The target is an OmpA family protein from Azospirillum, or possibly a single domain of it. Its binding site is a largely hydrophobic stretch of β-strands, bordered by helices and loops that carry charged side chains.

Target sequence: PVAVPALPRPPPDPPVAALKAGLRAAFRINFDFNSARIRTDSRAVLDRIGAVMTAPEAVKARFRIVGHTDAVGGDAANRALSQRRADAVAEYLAERHGVRRDRLDTAGMGAREPLLPKKPKAAENRRVEIINLGG

The starting design is a helical minibinder of 75 residues: MSEEAKRLLRRIDELIAEVRREAKATGDPLQQKWAEAIINNATETAKKGIAGKKAAIKALENYLKQVKAIRKAQQ

Predicted starting complex, target first:
Amino acid sequence: PVAVPALPRPPPDPPVAALKAGLRAAFRINFDFNSARIRTDSRAVLDRIGAVMTAPEAVKARFRIVGHTDAVGGDAANRALSQRRADAVAEYLAERHGVRRDRLDTAGMGAREPLLPKKPKAAENRRVEIINLGG
Amino acid sequence: MSEEAKRLLRRIDELIAEVRREAKATGDPLQQKWAEAIINNATETAKKGIAGKKAAIKALENYLKQVKAIRKAQQ
Repeated sequence: PVAVPALPRPPPDPPVAALKAGLRAAFRINFDFNSARIRTDSRAVLDRIGAVMTAPEAVKARFRIVGHTDAVGGDAANRALSQRRADAVAEYLAERHGVRRDRLDTAGMGAREPLLPKKPKAAENRRVEIINLGG
Repeated sequence: MSEEAKRLLRRIDELIAEVRREAKATGDPLQQKWAEAIINNATETAKKGIAGKKAAIKALENYLKQVKAIRKAQQ
């Protein structure tokens, strides 16, 4: 059901909590400005991620997909955009690689956790992090 | 390429080697496959100029810190 927004409470987890939840990895997934459309040049990265998620070693693992924006724009809009970007990645993995949706959680952090804190408006902060939650 | 770019690339190479070593030391094949996906993405990011190389370094350092913490917890 599309209306289960209470699935994962996306934790704006502190870094320590993320370590306890699993290994967090940042992947730079490119999106058009103010858009959740995944750019073509990011498909190879997502296809490699999908191959890992569907490997025999991973069949029972779950993953959390966390979207991020740069600091341009308002906080609420950035959280909504980052959530939509995380959802787009999850949809890509499910539709293109057959990753079951019950193995994928999504969350949007907006601009609250920049990859480059000293450059909050940098494009590199526009990314998706994927957390391997294990099985 | 510039001296800064060369220095950043050397740092990236060092981090990649360390990530592979630490992921293998976990004894978990999923962790090793995950590490290779992260390395691949960092390598692609590093192609995007000085800022890309700095972002790749940060992503690799963050992952390395986490995998080392997991290994210490296993001991």

At the start, the binder's second helix lies across target A25, F27 and V52, while its third runs from target E124 and L115 to L23 and R24. All structures here are computed, and every effect comes from a model's assessment of the interface rather than from a measurement.

## Variant 1: P29Y

Is the P29Y variant a weaker or stronger partner for the target than the starting design?

Result: Apparently neither, by prediction. Binder P29, early in helix 2, rests against target E57. Tyrosine finds no steady contact, and binder Q31 and K33 lose some packing, which suggests a tolerant edge of the interface. Proline stays.

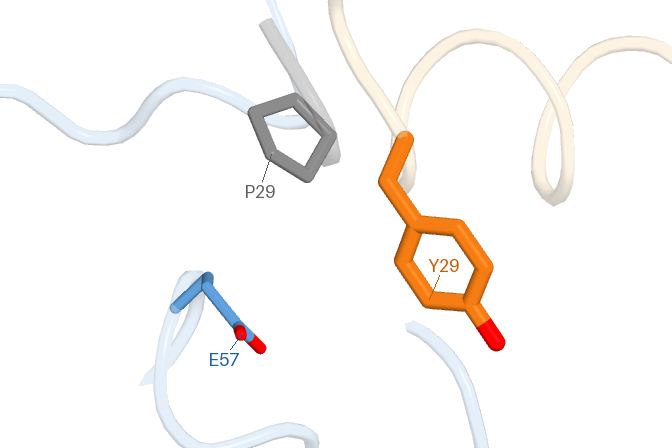
P29Y beside target E57, with the old side chain in gray, the new one in orange and the target's residues in blue. Each close-up shows one of several predicted models, with close polar atoms joined by dashes; the text goes by what most predictions agree on, which may be fewer bonds.

## Variant 2: E36W

What's the likely effect of E36W?

Result: A predicted loss in binding. Binder E36, in helix 2, only grazes target R48. Tryptophan trades its negative charge for bulk, but the variant cannot be placed reliably on the target, so the cause is unclear.

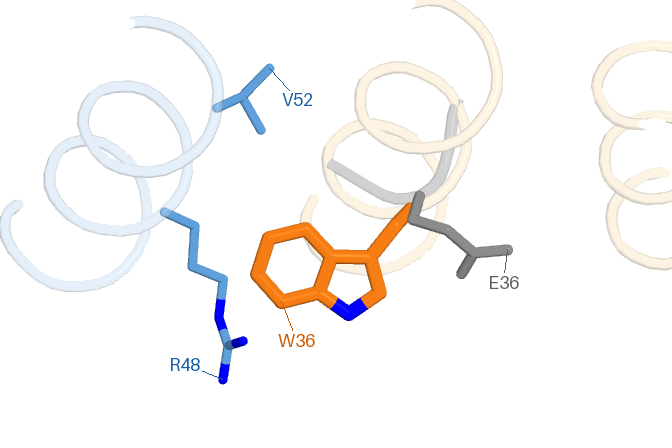
E36W with target R48 and V52.

## Variant 3: Y63F

Does the Y63F variant show enhanced affinity over the best design so far?

Result: No, predicted affinity is comparable. Either ring at this helix 3 position lies against target L23, so the hydroxyl seems dispensable. Binder K33 and A37 lose some packing, and binder N41 its hydrogen bond, at no evident cost. Tyrosine stays.

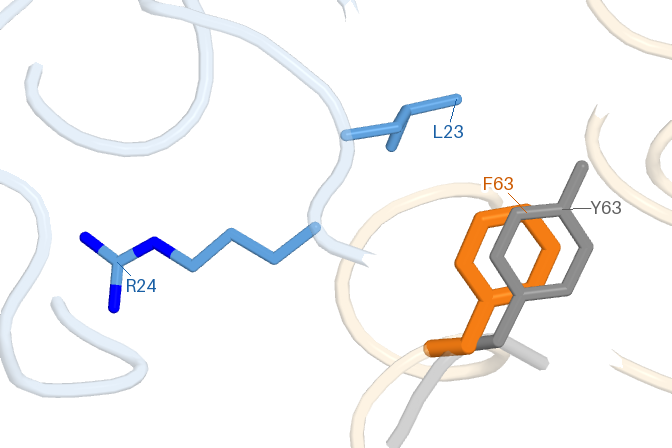
Y63F beside target L23 and R24.

## Variant 4: Q66F

What is the verdict on Q66F?

Result: Strongly detrimental, as modelled. Binder Q66, in helix 3, leans on target R24 and hydrogen bonds to its backbone. A phenylalanine side chain cannot make that bond, a plausible cause, although the variant has no dependable bound structure to inspect.

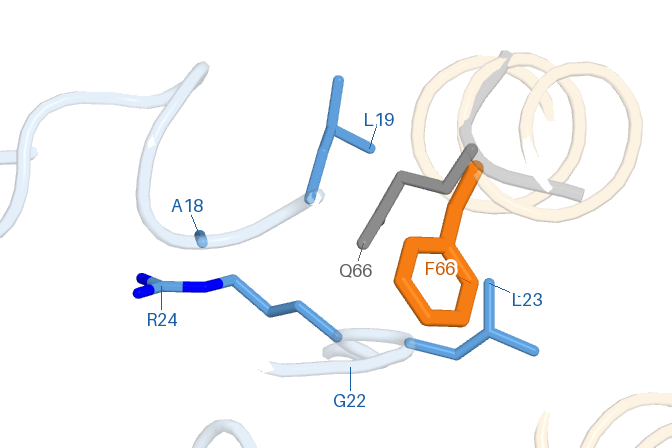
Q66F laid onto the earlier design's pose, near target L19, G22, L23 and R24.

## Variant 5: N41D

Up, down or flat: how does N41D affect binding?

Result: Down, in the prediction. Binder N41, in helix 2, touches target F27 and V45 and hydrogen bonds to the backbone of target R28. Aspartate keeps only the F27 contact. It has nearly the same shape, but is charged and lacks the amide's hydrogen bond donor, which probably suits this spot less well.

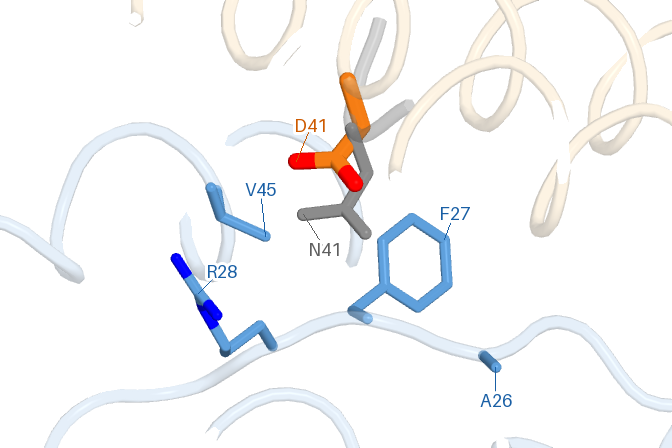
N41D among target F27, R28 and V45.

## Variant 6: Q66K

Does Q66K make a weaker or stronger partner?

Result: Weaker, the prediction suggests. Lysine meets target A25 in place of R24, giving up the backbone hydrogen bond. The binder shifts, and its I38, N41 and A55 lose contacts. As with phenylalanine, the inference is that glutamine's amide helps position helix 3.

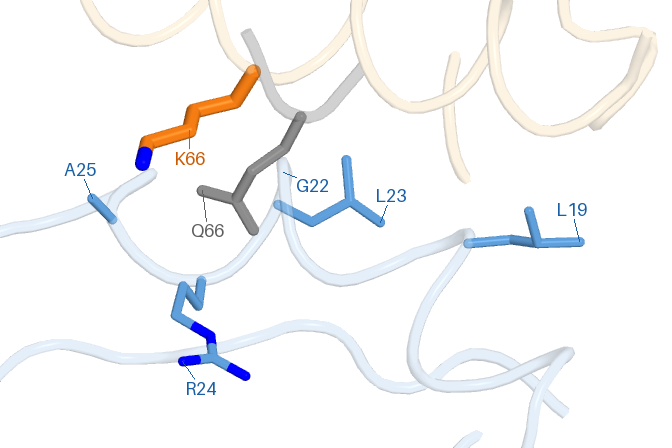
Q66K alongside target L23, R24 and A25.

## Variant 7: A37F

What is A37F likely to do?

Result: A large loss in binding is predicted. Binder A37, in helix 2, tucks its methyl group against target F27 and R48. With phenylalanine, no reliable binding arrangement emerges, probably because the helix lies too close to the target to admit a ring.

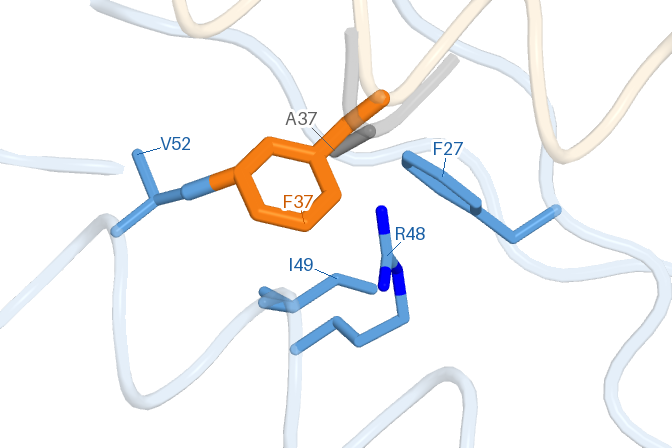
A37F among target F27, R48, I49 and V52.

## Variant 8: K33V

Does K33V enhance affinity over the best design so far?

Result: No, computed affinity is diminished. Binder K33 stretches from helix 2 along target V52, A55 and E57. The shorter valine misses A55, the binder shifts, and its Q31 and N41 lose contacts. Lysine's long hydrocarbon stem may help seat the helix.

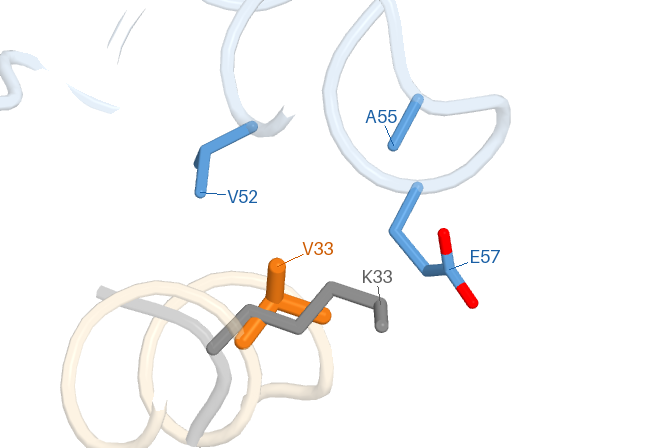
K33V with target V52, A55 and E57.

## Variant 9: P29I

And the verdict on P29I?

Result: Neutral, as modelled. Isoleucine preserves proline's contact with target E57, while binder K33 loses its own. Position 29 again looks permissive, and the starting design remains the best so far.

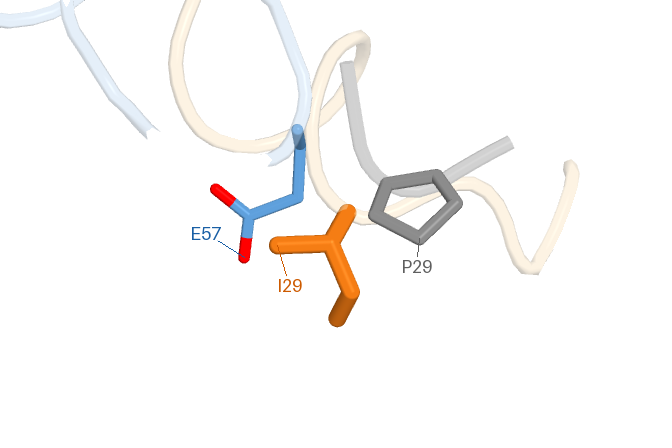
P29I next to target E57.

## Variant 10: K54E

Does K54E send binding up, send it down or leave it flat?

Result: Predicted binding goes up. Binder K54, in helix 3, only brushes target L116, whereas glutamate forms a salt bridge with target K119. Offering this loop an opposite charge probably explains the gain, despite some lost packing at binder W34 and A37. K54E is carried forward.

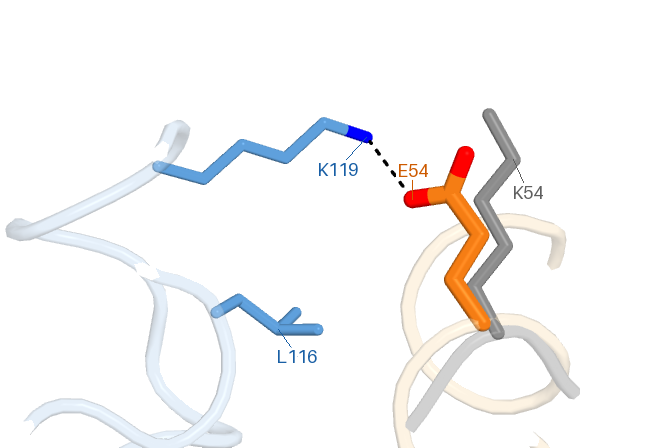
K54E near target L116 and K119.

## Variant 11: W34M

Is the W34M variant a weaker or stronger partner than the K54E design?

Result: Stronger, according to the prediction. Binder W34 projects from helix 2 into a hydrophobic patch of target F27, I49, V52, F63 and I130. Methionine retains F27, V52 and I130, and binder Y63 now reaches target A25. A flexible side chain may let the helices settle better than a rigid ring does, even while touching less. W34M is kept.

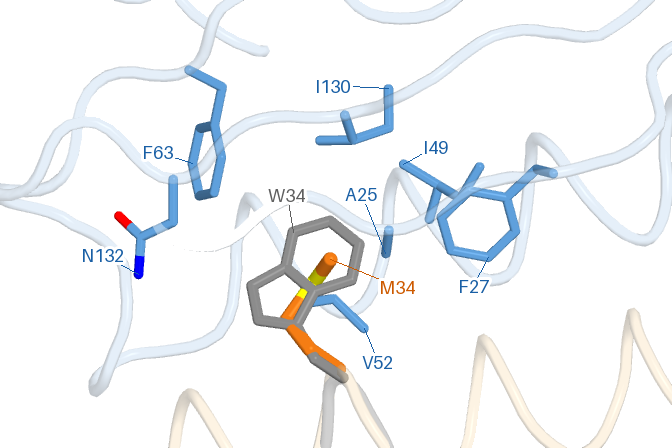
W34M among target F27, I49, V52, F63 and I130.

## Variant 12: A37V

What effect should we expect from A37V?

Result: A loss in modelled binding. Valine touches target F27 and R48 just as alanine does. Binder K33 gains a salt bridge to target E57, but binder M34 parts from target I130. Together with A37F, this suggests that position 37 has little spare room.

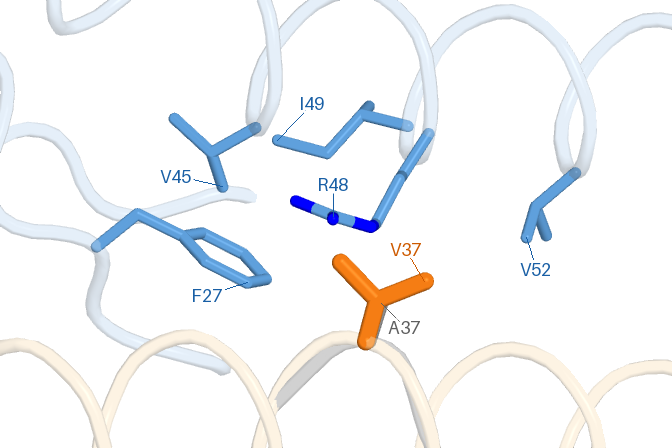
A37V with target F27, V45, R48 and V52.

## Variant 13: T45Y

Does T45Y enhance affinity over the best design so far?

Result: No, predicted affinity is diminished. Binder T45, late in helix 2, scarcely reaches target R28. Tyrosine lies against target R28 and E124, and binder A55 gains target L116, but binder Q31 and M34 lose target L23 and I130, respectively. Bulk at one end of the helix may unsettle the other.

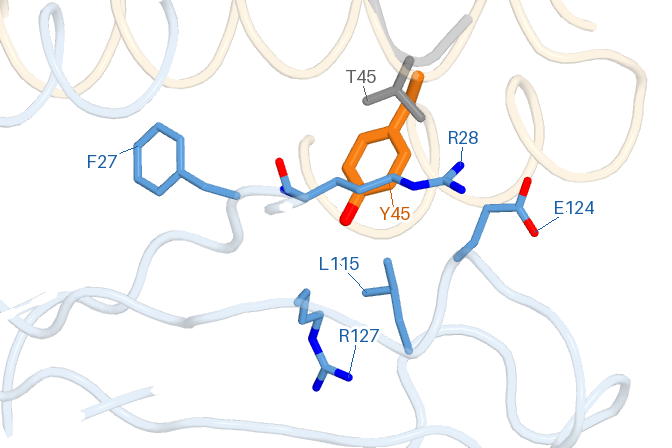
T45Y near target R28, L115 and E124.

## Variant 14: G52Y

How should we judge G52Y?

Result: Neutral, by prediction. Binder G52, early in helix 3, hardly meets target E124. Tyrosine contacts target R28 and E124, and binder A51 also reaches E124. Extra contact with these flexible, charged side chains seems to be worth little, and glycine stays.

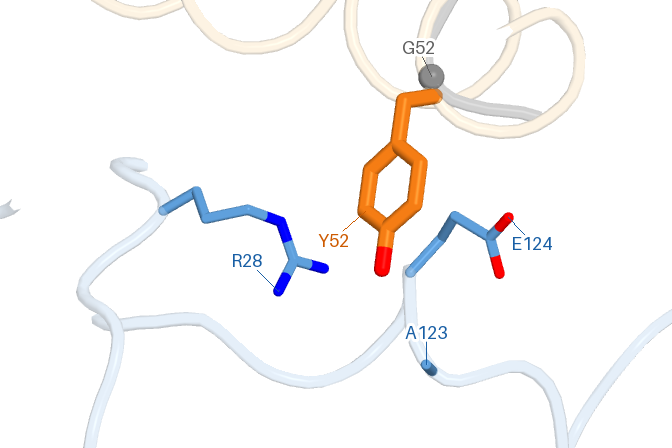
G52Y beside target R28, A123 and E124.

## Variant 15: Y63D

Up, down or flat: where does Y63D take binding?

Result: Far down, as computed. Binder Y63 covers target L23 and A25, while aspartate touches target R24 instead. Contacts rearrange elsewhere too, with binder M34 leaving target V52 and I130 for N132. A short, charged side chain is probably poor cover for this hydrophobic surface.

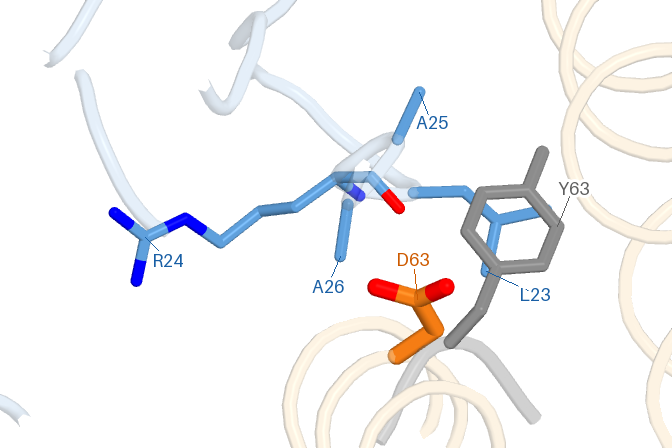
Y63D alongside target L23, R24 and A25.

## Variant 16: A51D

Is the A51D variant a weaker or stronger partner?

Result: Neither, the prediction suggests. Binder A51, in helix 3, only skims target E124. Aspartate forms a salt bridge with target K119 but also sits near the negative E124, so attraction and repulsion may cancel. Alanine stays.

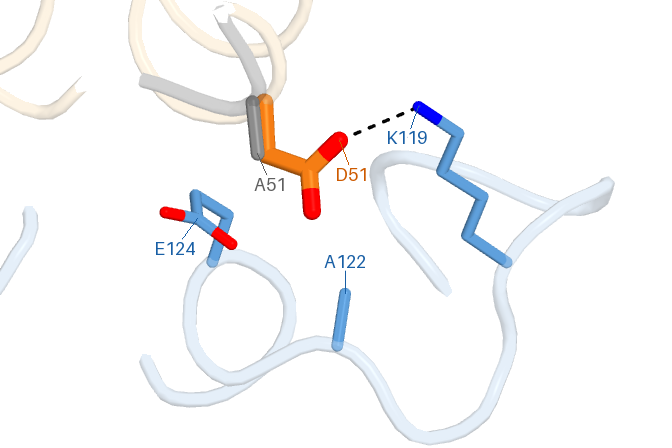
A51D with target K119, A122 and E124.

## Variant 17: N41H

What's the likely effect of N41H?

Result: A large predicted loss in binding. Histidine keeps the contact with target F27 and the hydrogen bond to target R28, and adds packing against R28 and V45. However, binder M34 loses target V52 and I130, and binder Y63 loses target A25. The ring may pry the hydrophobic centre apart. With N41D, this points to a need for a compact, neutral amide.

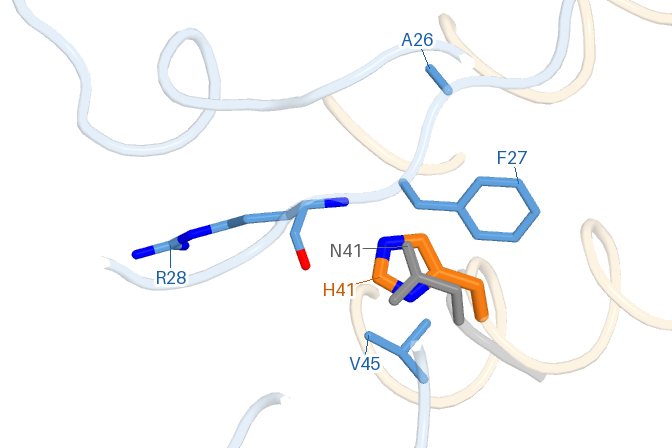
N41H among target F27, R28 and V45.

## Variant 18: Q31I

Does the Q31I variant show enhanced affinity over the best design so far?

Result: Yes, predicted affinity is greatly enhanced. Binder Q31, in helix 2, touches target L23, while isoleucine engages both L23 and K20. Binder D28 gains a salt bridge to target K20, binder M34 trades target I130 for A25, and binder A51 meets target E124. A nonpolar side chain probably suits the leucine and the lysine's stem better than an amide does. Q31I is kept.

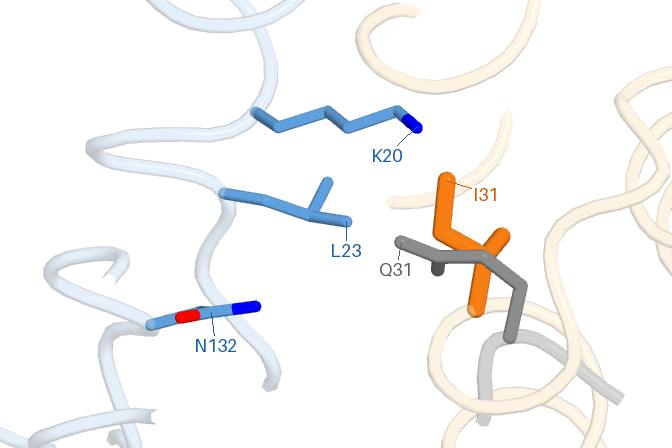
Q31I near target K20, L23 and N132.

## Variant 19: Y63M

What is the verdict on Y63M?

Result: Strongly detrimental, in the prediction. Methionine still touches target L23 and A25, but binder I31 loses L23, and binder M34 moves from target A25 and F27 to L23. Since phenylalanine is tolerated and aspartate is not, position 63 seems to need a broad, rigid ring as well as hydrophobicity.

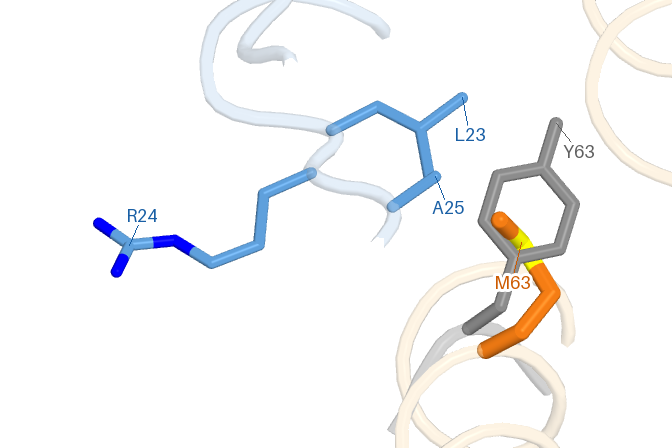
Y63M beside target L23, R24 and A25.

## What the target wants

The best design overall carries Q31I/W34M/K54E and is predicted to bind far better than the start.

Final sequence: MSEEAKRLLRRIDELIAEVRREAKATGDPLIQKMAEAIINNATETAKKGIAGKEAAIKALENYLKQVKAIRKAQQ

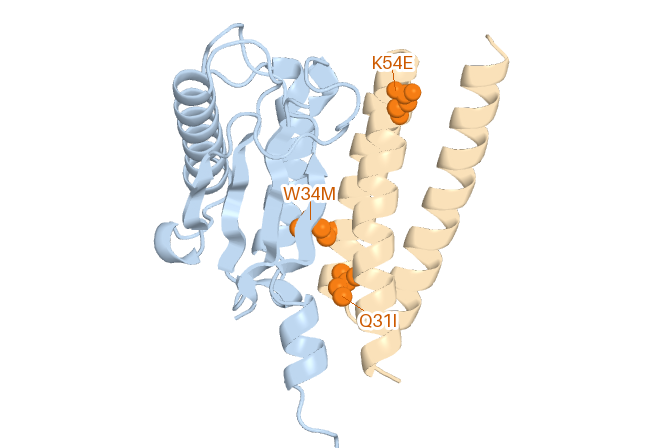
The whole final complex, with the target in pale blue, the binder in pale orange and the side chains that differ from the start as orange spheres.

The predictions favor a closely fitted hydrophobic centre over target L23, A25, F27 and V52. On the binder, that means isoleucine at 31, methionine in preference to tryptophan at 34, a small alanine at 37 and an aromatic ring at 63. Binder I38 and I70 extend this surface, though no variant tests them.

Beside that centre, they favor neutral amides at binder N41 and Q66, which hydrogen bond to the target backbone at R28 and R24. At the rim they favor complementary charges: binder E54 with target K119, binder D28 with target K20, and the long binder K33 with target E57. Binder positions 29, 51 and 52 tolerate the changes tried.

They disfavor extra bulk at binder positions 36, 37 and 45, replacing either amide, shortening K33 to valine and removing the ring at 63. On this target, an added contact appears worthwhile only when the hydrophobic centre stays well seated.